The target was a gamma-glutamylcyclotransferase from Gammaproteobacteria. The site lay mostly on helices that mixed charged and hydrophobic side chains, with further contributions from strands and loops rich in tyrosine.

Target sequence: MPSVTNYYFGYGSNLSKDQMFVRCPESSYLTSGRLSDYSWFINTRGYASIRQNLNDFVLGEIFTLTGKDIELLDIYESVAEGMYEKFIMSVSTLNGDIDCLVYVATDNENGQPQAEYIERINHGIKSANLPSAYVQKSIRPFIPES

Starting binder: QMTEEERFAALRKASAILKDRFGFSPREITKLLDAPESYFDPDFIERVIRGEYSPEELKEALEAVKNRPLPN

Computed backbone of the complex, before any changes:
Amino acid sequence: MPSVTNYYFGYGSNLSKDQMFVRCPESSYLTSGRLSDYSWFINTRGYASIRQNLNDFVLGEIFTLTGKDIELLDIYESVAEGMYEKFIMSVSTLNGDIDCLVYVATDNENGQPQAEYIERINHGIKSANLPSAYVQKSIRPFIPES
Amino acid sequence: QMTEEERFAALRKASAILKDRFGFSPREITKLLDAPESYFDPDFIERVIRGEYSPEELKEALEAVKNRPLPN
């Protein structure tokens, strides 16, 4: 095991494995995951978040992070500024449930994505190979194909 | 056009060069490589690998991006 490791569930632009390496250089992709009872959306700041919604779900990717990776990611998520908050959530995988770090925006209202972010999300969808049914139902109401 | 695996290898190599040869911190490397003019431009990554940028050019690129708000 690395010196410090947490499991992280990414559901936004961090679905892209390239972007995760750039932002968290010691991270490693582990597996895909499913977070039950949440819905995906774009908030008023134009970025992805999730909110509780019984019987809905969010698909994403699980990475291992070191302590240094988490420090960098907290800065990216503007945790100190109160833009995203950190939670531990149980995420389902093919090999059982994993307790993962999940970032959830404090802004819980629907908005419109910024143009650069649309490109990053579509890149992440491809990198994660998300099922087309999920993408059409959960992502496309907010993110057009690019 | 690079495959995804070739791009990963290039990113790892460019990151190592920025750290080992130019002395950039992990945060500085992230800011350089995550900026859209770098991230969506495979020629930038390849030029770093081939040693085609001076330290002054890379510091200039870093200055252009280091005060931008971070995207999520």
């Amino acid at each position: 095991m690395p010196s410090v490791t947490n499991y992280y569930f990414g559901y936004g632009s961090n679905l892209s494995k390239d972007q995760m390496f750039v932002r968290c250089p010691e991270s490693s992709y582990l597996t895909s995951g499913r977070l039950s009872d949440y819905s995906w959306f774009i908030n008023t700041r134009g970025y992805a978040s999730i909110r509780q919604n019984l019987n809905d779900f969010v698909l994403g990717e699980i990475f291992t992070l070191t302590g240094k990776d988490i420090e960098l990611l907290d800065i990216y998520e503007s945790v100190a500024e109160g833009m995203y908050e950190k939670f531990i959530m149980s995420v389902s995988t093919l090999n059982g449930d994993i307790d993962c770090l999940v970032y959830v925006a404090t802004d819980n209202e629907n908005g419109q994505p910024q143009a650069e972010y649309i490109e990053r999300i579509n890149h992440g969808i491809k990198s994660a190979n998300l099922p087309s049914a999920y993408v059409q139902k959960s992502i496309r109401p907010f993110i057009p194909e690019s | 056009q690079m495959t995804e695996e070739e791009r990963f290898a290039a990113l790892r190599k460019a990151s190592a060069i920025l750290k080992d040869r130019f002395g950039f911190s992990p945060r500085e490397i992230t800011k350089l490589l995550d900026a859209p003019e770098s991230y969506f431009d495979p020629d930038f990554i390849e030029r770093v690998i081939r040693g085609e940028y001076s330290p002054e050019e890379l510091k200039e690129a870093l200055e252009a991006v280091k005060n931008r708000p971070l995207p999520n």

The binder had 72 residues and met the site with three helices and a C-terminal loop. All structures and binding effects described here were model predictions, and experiments might show something different. Each step was compared with the reference, the best design up to that point, which at first was the starting binder.

The first step combined D34E in the binder's second helix with F40D in its third, and predicted affinity fell. D34 had formed salt bridges with target R23 and R120 and a hydrogen bond with Y76, while F40 had rested against E119 and R120. The variant could not be placed reliably. A longer acid might have fitted the arginines poorly, or the new aspartate might have repelled E119, but the two effects could not be separated.

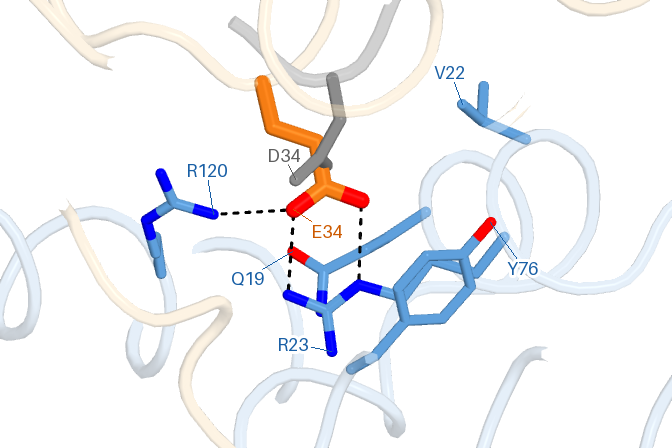
D34E near target R23, Y76 and R120, with the old side chain in gray, the new one in orange and target residues in blue. Each close-up shows one of several predicted models, with close polar atoms joined by dashes; the text goes by what most predictions agree on, which may be fewer bonds.

Pairing L33Q with D34E in the second helix gave weaker predicted binding. L33 had made a hydrophobic contact with target V22, for which a polar amide would be a less natural partner. The binding mode was again uncertain, and although both variants so far shared E34, neither tested it alone.

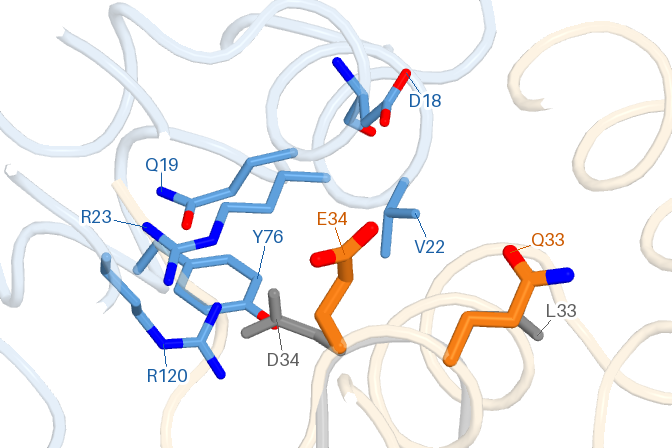
L33Q and D34E near target V22, R23 and R120, with the variant superimposed on the earlier design's pose.

With R27M, also in the second helix, predicted affinity was essentially unchanged. Arginine had touched target I75, whereas methionine lay against target L72, I75 and Y76. Its nonpolar chain suited this patch, yet the wider contact, accompanied by gains and losses elsewhere, brought no net benefit. R27 stayed.

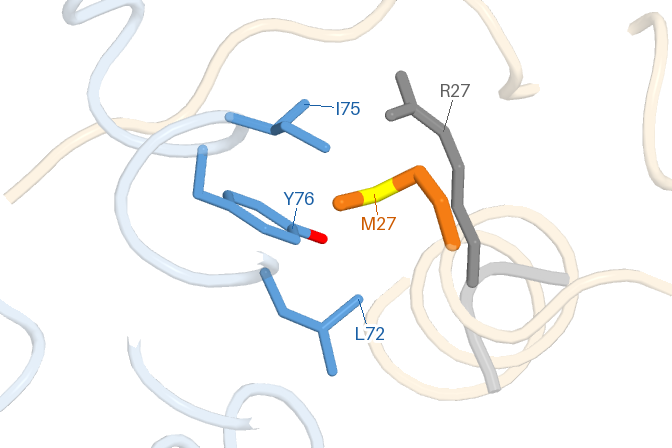
R27M beside target L72, I75 and Y76.

The replacement F40W left predicted binding about level with the reference. Tryptophan covered the same target residues as phenylalanine, E119 and R120, while a few contacts shifted in the binder's first helix and loop. The surface apparently accepted a larger aromatic ring without rewarding it, and phenylalanine was retained.

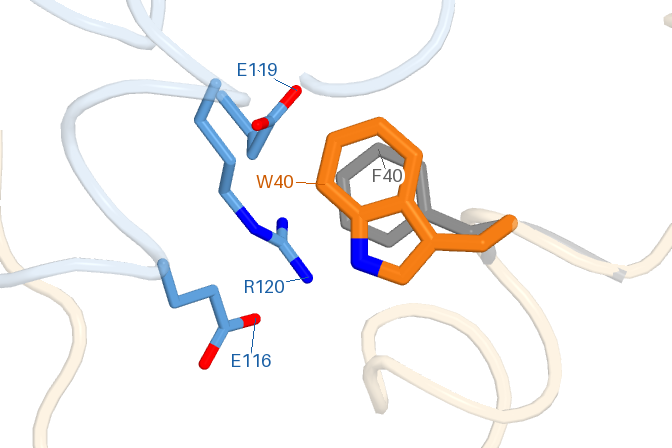
F40W with target E116, E119 and R120.

Together, R7A in the first helix and L70Y in the loop were predicted to destabilize the complex. R7 had formed a salt bridge with target D18, which alanine could not reproduce, and L70 had leaned on target Y76. Without a dependable structure, the cost could not be divided between the missing charge and the bulkier loop residue.

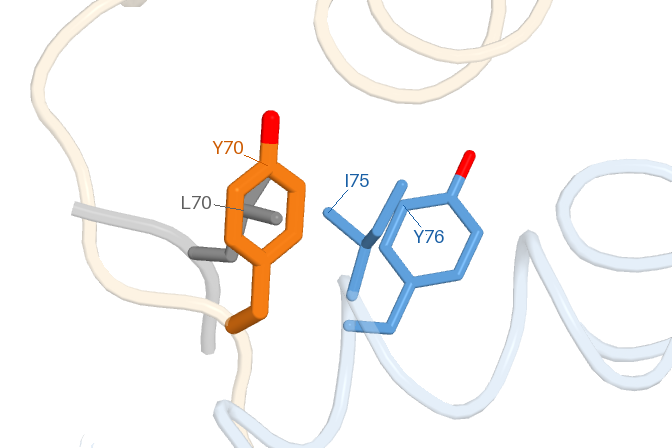
L70Y near target I75 and Y76.

When F40Q was tried alone, predicted affinity fell. The variant had no well-defined placement on the target. Since tryptophan had been tolerated here, a plausible inference was that target E119 and R120, despite their charged tips, were better served by a broad ring across their aliphatic stems than by a flexible amide.

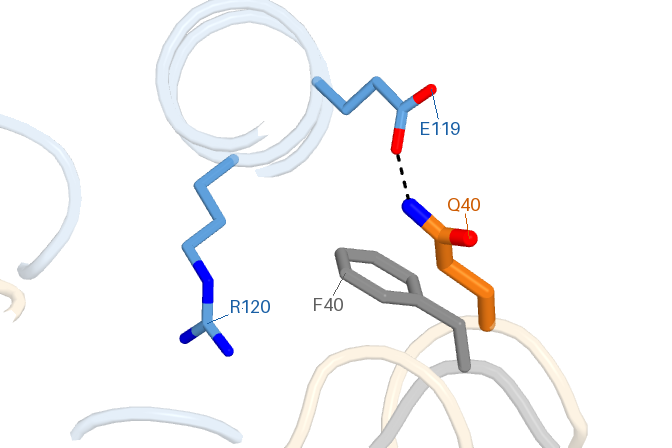
F40Q near target E119 and R120.

At the binder's C terminus, N72D made little difference to predicted binding, although the variant's pose was doubtful. N72 had hydrogen-bonded to target E77 and the backbone of Y76, and had lain against Y47 and Y84. Aspartate preserved its size but exchanged a hydrogen-bond donor for a negative charge. How that was accommodated remained unclear, and asparagine was kept.

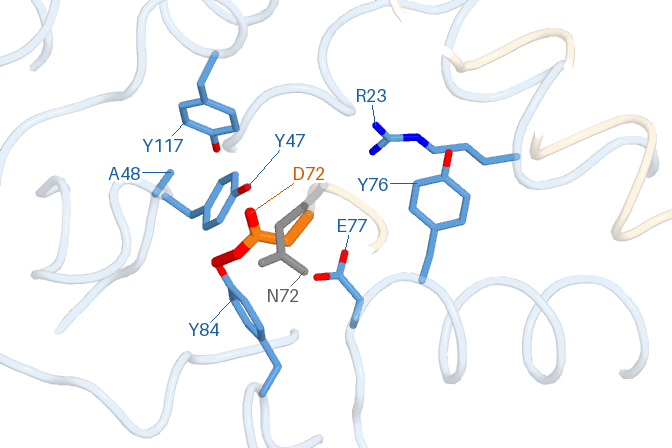
N72D among target Y47, Y76, E77 and Y84.

The next step joined E4Q in the first helix with L70M in the loop, and predicted affinity rose. E4 had hydrogen-bonded to target S127, whereas Q4 only grazed K17. The loop changed more. Where L70 had touched target Y76, M70 nestled against Y47, E116, Y117 and R120, and its backbone formed a hydrogen bond with R23.

Its neighbors in the binder also found new partners: R68 formed a salt bridge with target E116, the backbone of P69 bonded to Y47, and P71 met E77. A few packing contacts were lost elsewhere. The unbranched, flexible methionine may have let the loop settle more closely, though neither replacement was tested separately. Both entered the reference.

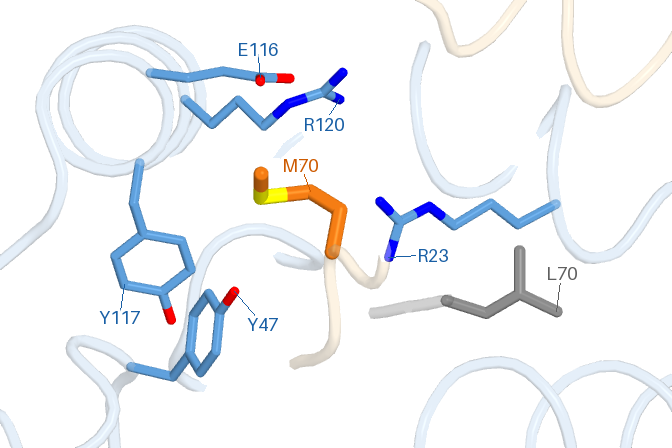
L70M with target R23, Y47, E116, Y117 and R120, with the old binder superimposed on the new pose.

Predicted binding after R7Y was weaker. Tyrosine still touched target D18 but could not maintain the salt bridge, and binder D34 also lost its hydrogen bond to target Y76. This suggested that position 7 contributed through its positive charge as well as its bulk.

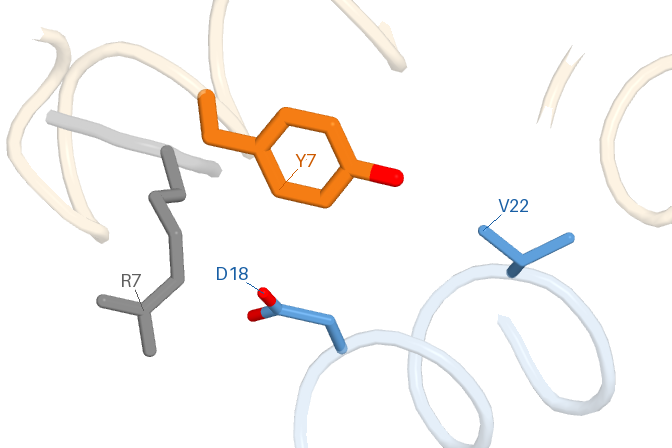
R7Y near target D18 and V22.

The replacement F40L was predicted to destabilize the complex. In the current reference, phenylalanine rested on target E119. Leucine made no lasting contact, and the adjacent binder Y39 lost touch with target Q19. Hydrophobicity alone seemed insufficient, probably because leucine lacked the reach and flat face of an aromatic ring.

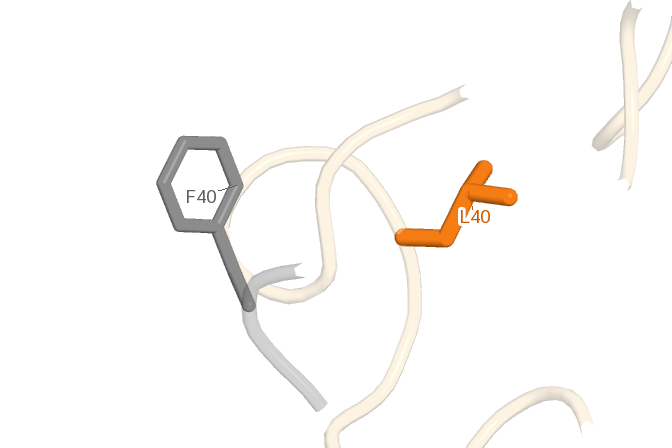
F40L, with the old binder superimposed on the new pose and no target residue close enough to be drawn.

With P36K in the third helix, predicted affinity fell. Proline had sat against target E116. Lysine might have been expected to pair with that acid, but it held no consistent contact with the target. A compact, rigid ring apparently served better here than a mobile chain of complementary charge.

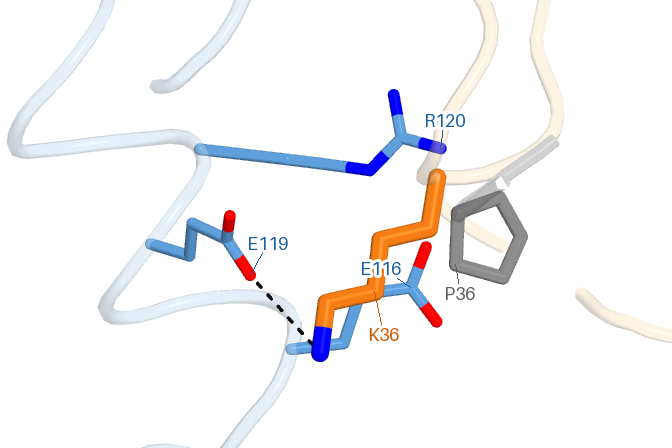
P36K near target E116, E119 and R120.

In the loop, R68H made predicted binding much weaker. R68 had supplied the salt bridge to target E116, and the shorter, mostly neutral histidine was poorly equipped to replace it. The variant could not be positioned with confidence, so the idea that this bridge anchored the loop remained an inference.

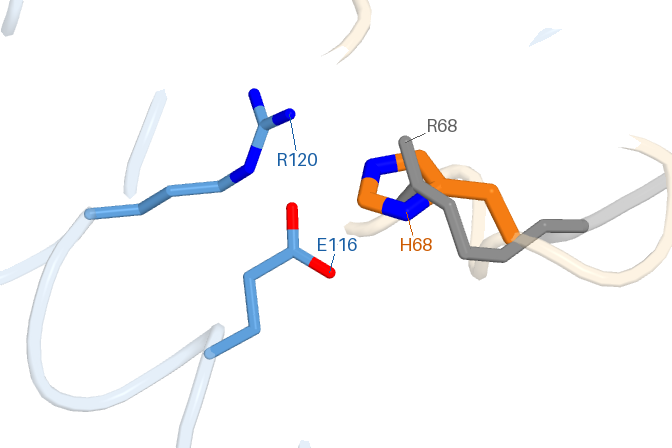
R68H near target E116 and R120.

Combining Q4R with F40Y lowered predicted affinity. R4 brought a positive charge close to target K17, and binder R7 lost some packing against target D18. Y40 kept the contact with target E119 and added one with H123. Repulsion at position 4 was a plausible cause, but the paired change left tyrosine's own effect unknown.

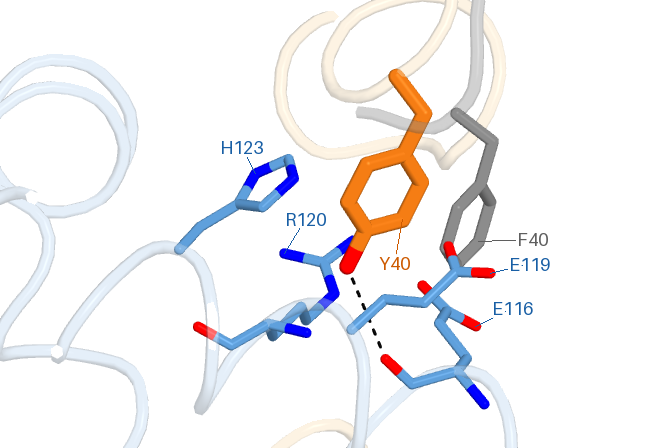
F40Y with target E116, E119, R120 and H123.

Two replacements in the first helix, R7E and L11A, were predicted to destabilize the complex greatly. The first put an acid where arginine had paired with target D18, and the second trimmed a leucine that had covered target F21 and V22. No reliable pose emerged. Charge repulsion and lost hydrophobic contact could each have contributed.

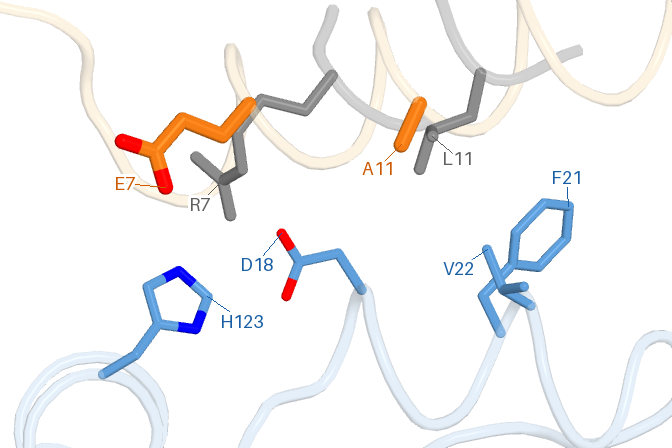
R7E and L11A near target D18, F21 and V22.

On its own, D34N caused predicted affinity to fall sharply, and left the binding mode unresolved. Asparagine nearly matched aspartate in shape but lacked the charge behind the salt bridges to target R23 and R120. This pointed to a need for negative charge at position 34. The two earlier glutamate variants hinted that length mattered too, although each carried a second replacement.

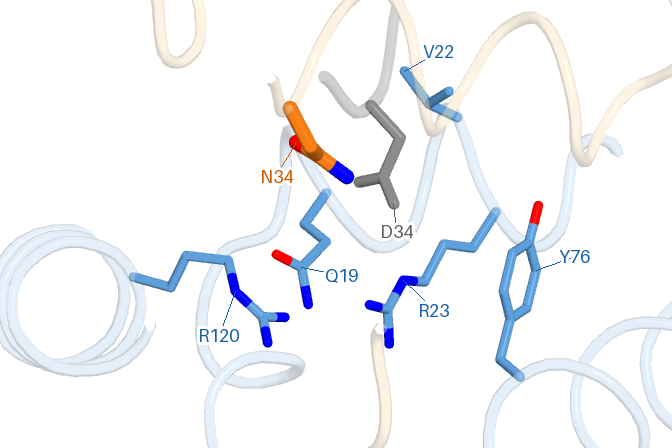
D34N near target R23, Y76 and R120.

In the first helix, F8H made predicted binding stronger. Phenylalanine had lain against target K17, D18 and F21. Histidine kept the contact with F21 and formed a hydrogen bond with D18. A polar ring appeared well matched to this boundary between an aromatic residue and an acid, and H8 was carried into the reference.

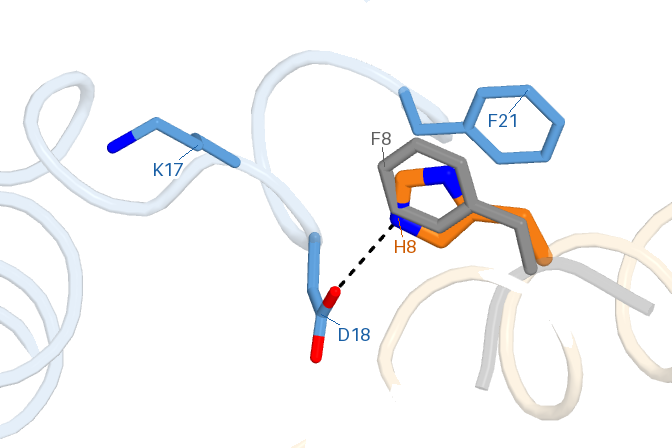
F8H beside target K17, D18 and F21.

Following T30A in the second helix, predicted affinity fell steeply. Alanine touched the same target residues as threonine, V22 and Y76, but contacts shifted around it. Binder D34 lost its packing on target Y76, R7 lost its packing on D18, and F40 moved from E119 to D18 and Q19. Threonine's branched side chain may have held the helices in register, though the local contacts alone did not explain so large an effect.

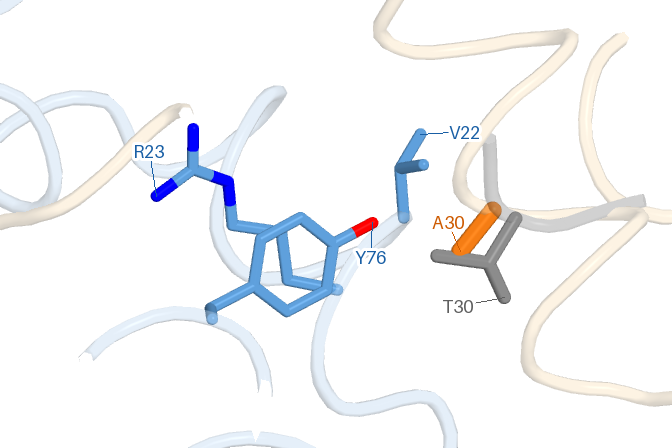
T30A with target V22, R23 and Y76.

The replacement N72Q gave much weaker predicted binding. By this stage, N72 hydrogen-bonded to target Y11 and the backbone of A48 and lay against Y84, while its main chain bonded to S13, E77 and Y117. Glutamine kept most of the main-chain bonds but gave up A48 and Y84, reaching instead to target Y8, N14 and the backbone of Y11. Its extra methylene probably carried the amide past the best position, a reading consistent with the earlier, tentative tolerance of the shorter aspartate.

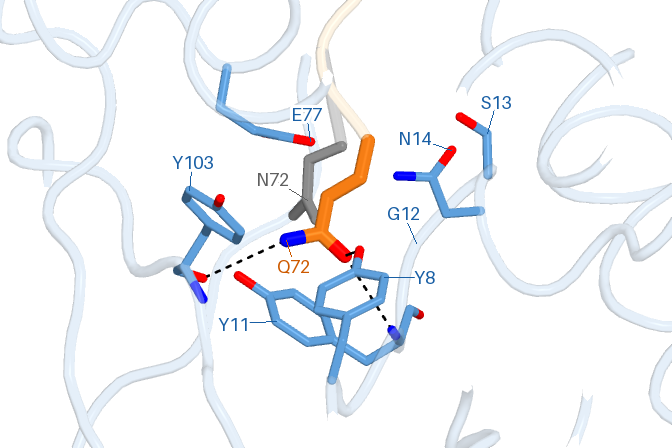
N72Q among target Y8, Y11, S13, N14 and E77.

In the binder's fourth helix, E46A was predicted to stabilize the complex. Neither glutamate nor alanine made persistent contact with the target, so the interface offered no direct explanation. Alanine's preference for helices or the removal of a negative charge might have helped indirectly. The replacement was adopted.

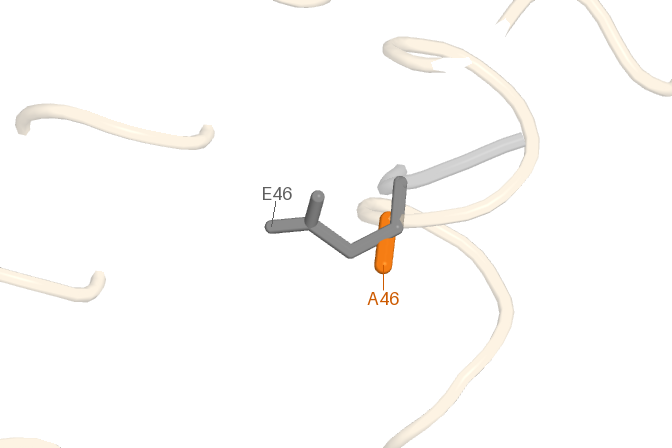
E46A, with no target residue near enough to be shown.

This variant was the best design overall. It carried E4Q, F8H, E46A and L70M, had a confidently modelled interface, and was predicted to bind much more strongly than the starting binder.

Final binder: QMTQEERHAALRKASAILKDRFGFSPREITKLLDAPESYFDPDFIARVIRGEYSPEELKEALEAVKNRPMPN

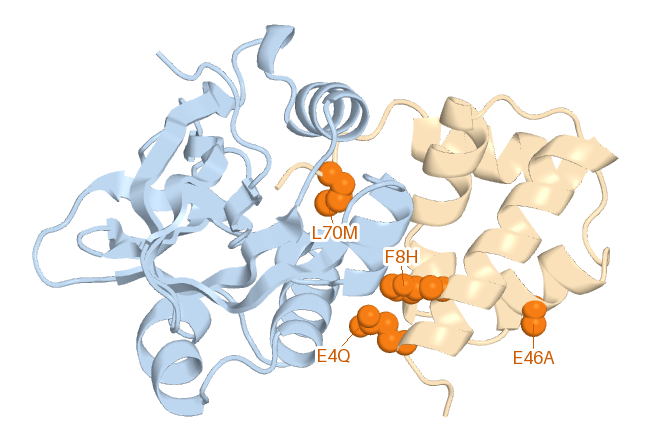
The whole final complex, with the target in pale blue, the binder in pale orange and the side chains that differ from the start as orange spheres.

The predictions favored a binder that met the target's charges at specific positions: an aspartate at 34 between target R23 and R120, an arginine at 7 against D18, and another at 68 against E116. Histidine at 8 served both target D18 and F21. Around these, the preferred design had a branched threonine at 30 on target V22 and Y76, a compact proline at 36 on E116, and a large aromatic ring at 40 on E119 and R120. Binder L11 and L33 covered target V22, and Y39 lay between Q19 and H123, though none of the three was varied alone. In the loop, the favored arrangement had methionine at 70, introduced together with glutamine at 4, and a short polar residue at 72. Away from the interface, alanine was preferred to glutamate at 46.

The predictions argued against neutralizing the salt bridges, shrinking position 30, lengthening position 72, placing lysine at 36 or removing the ring at 40. Less certainly, they also disfavored a positive charge beside target K17. Extra bulk at 40 and wider hydrophobic contact at 27 were tolerated but brought no predicted gain.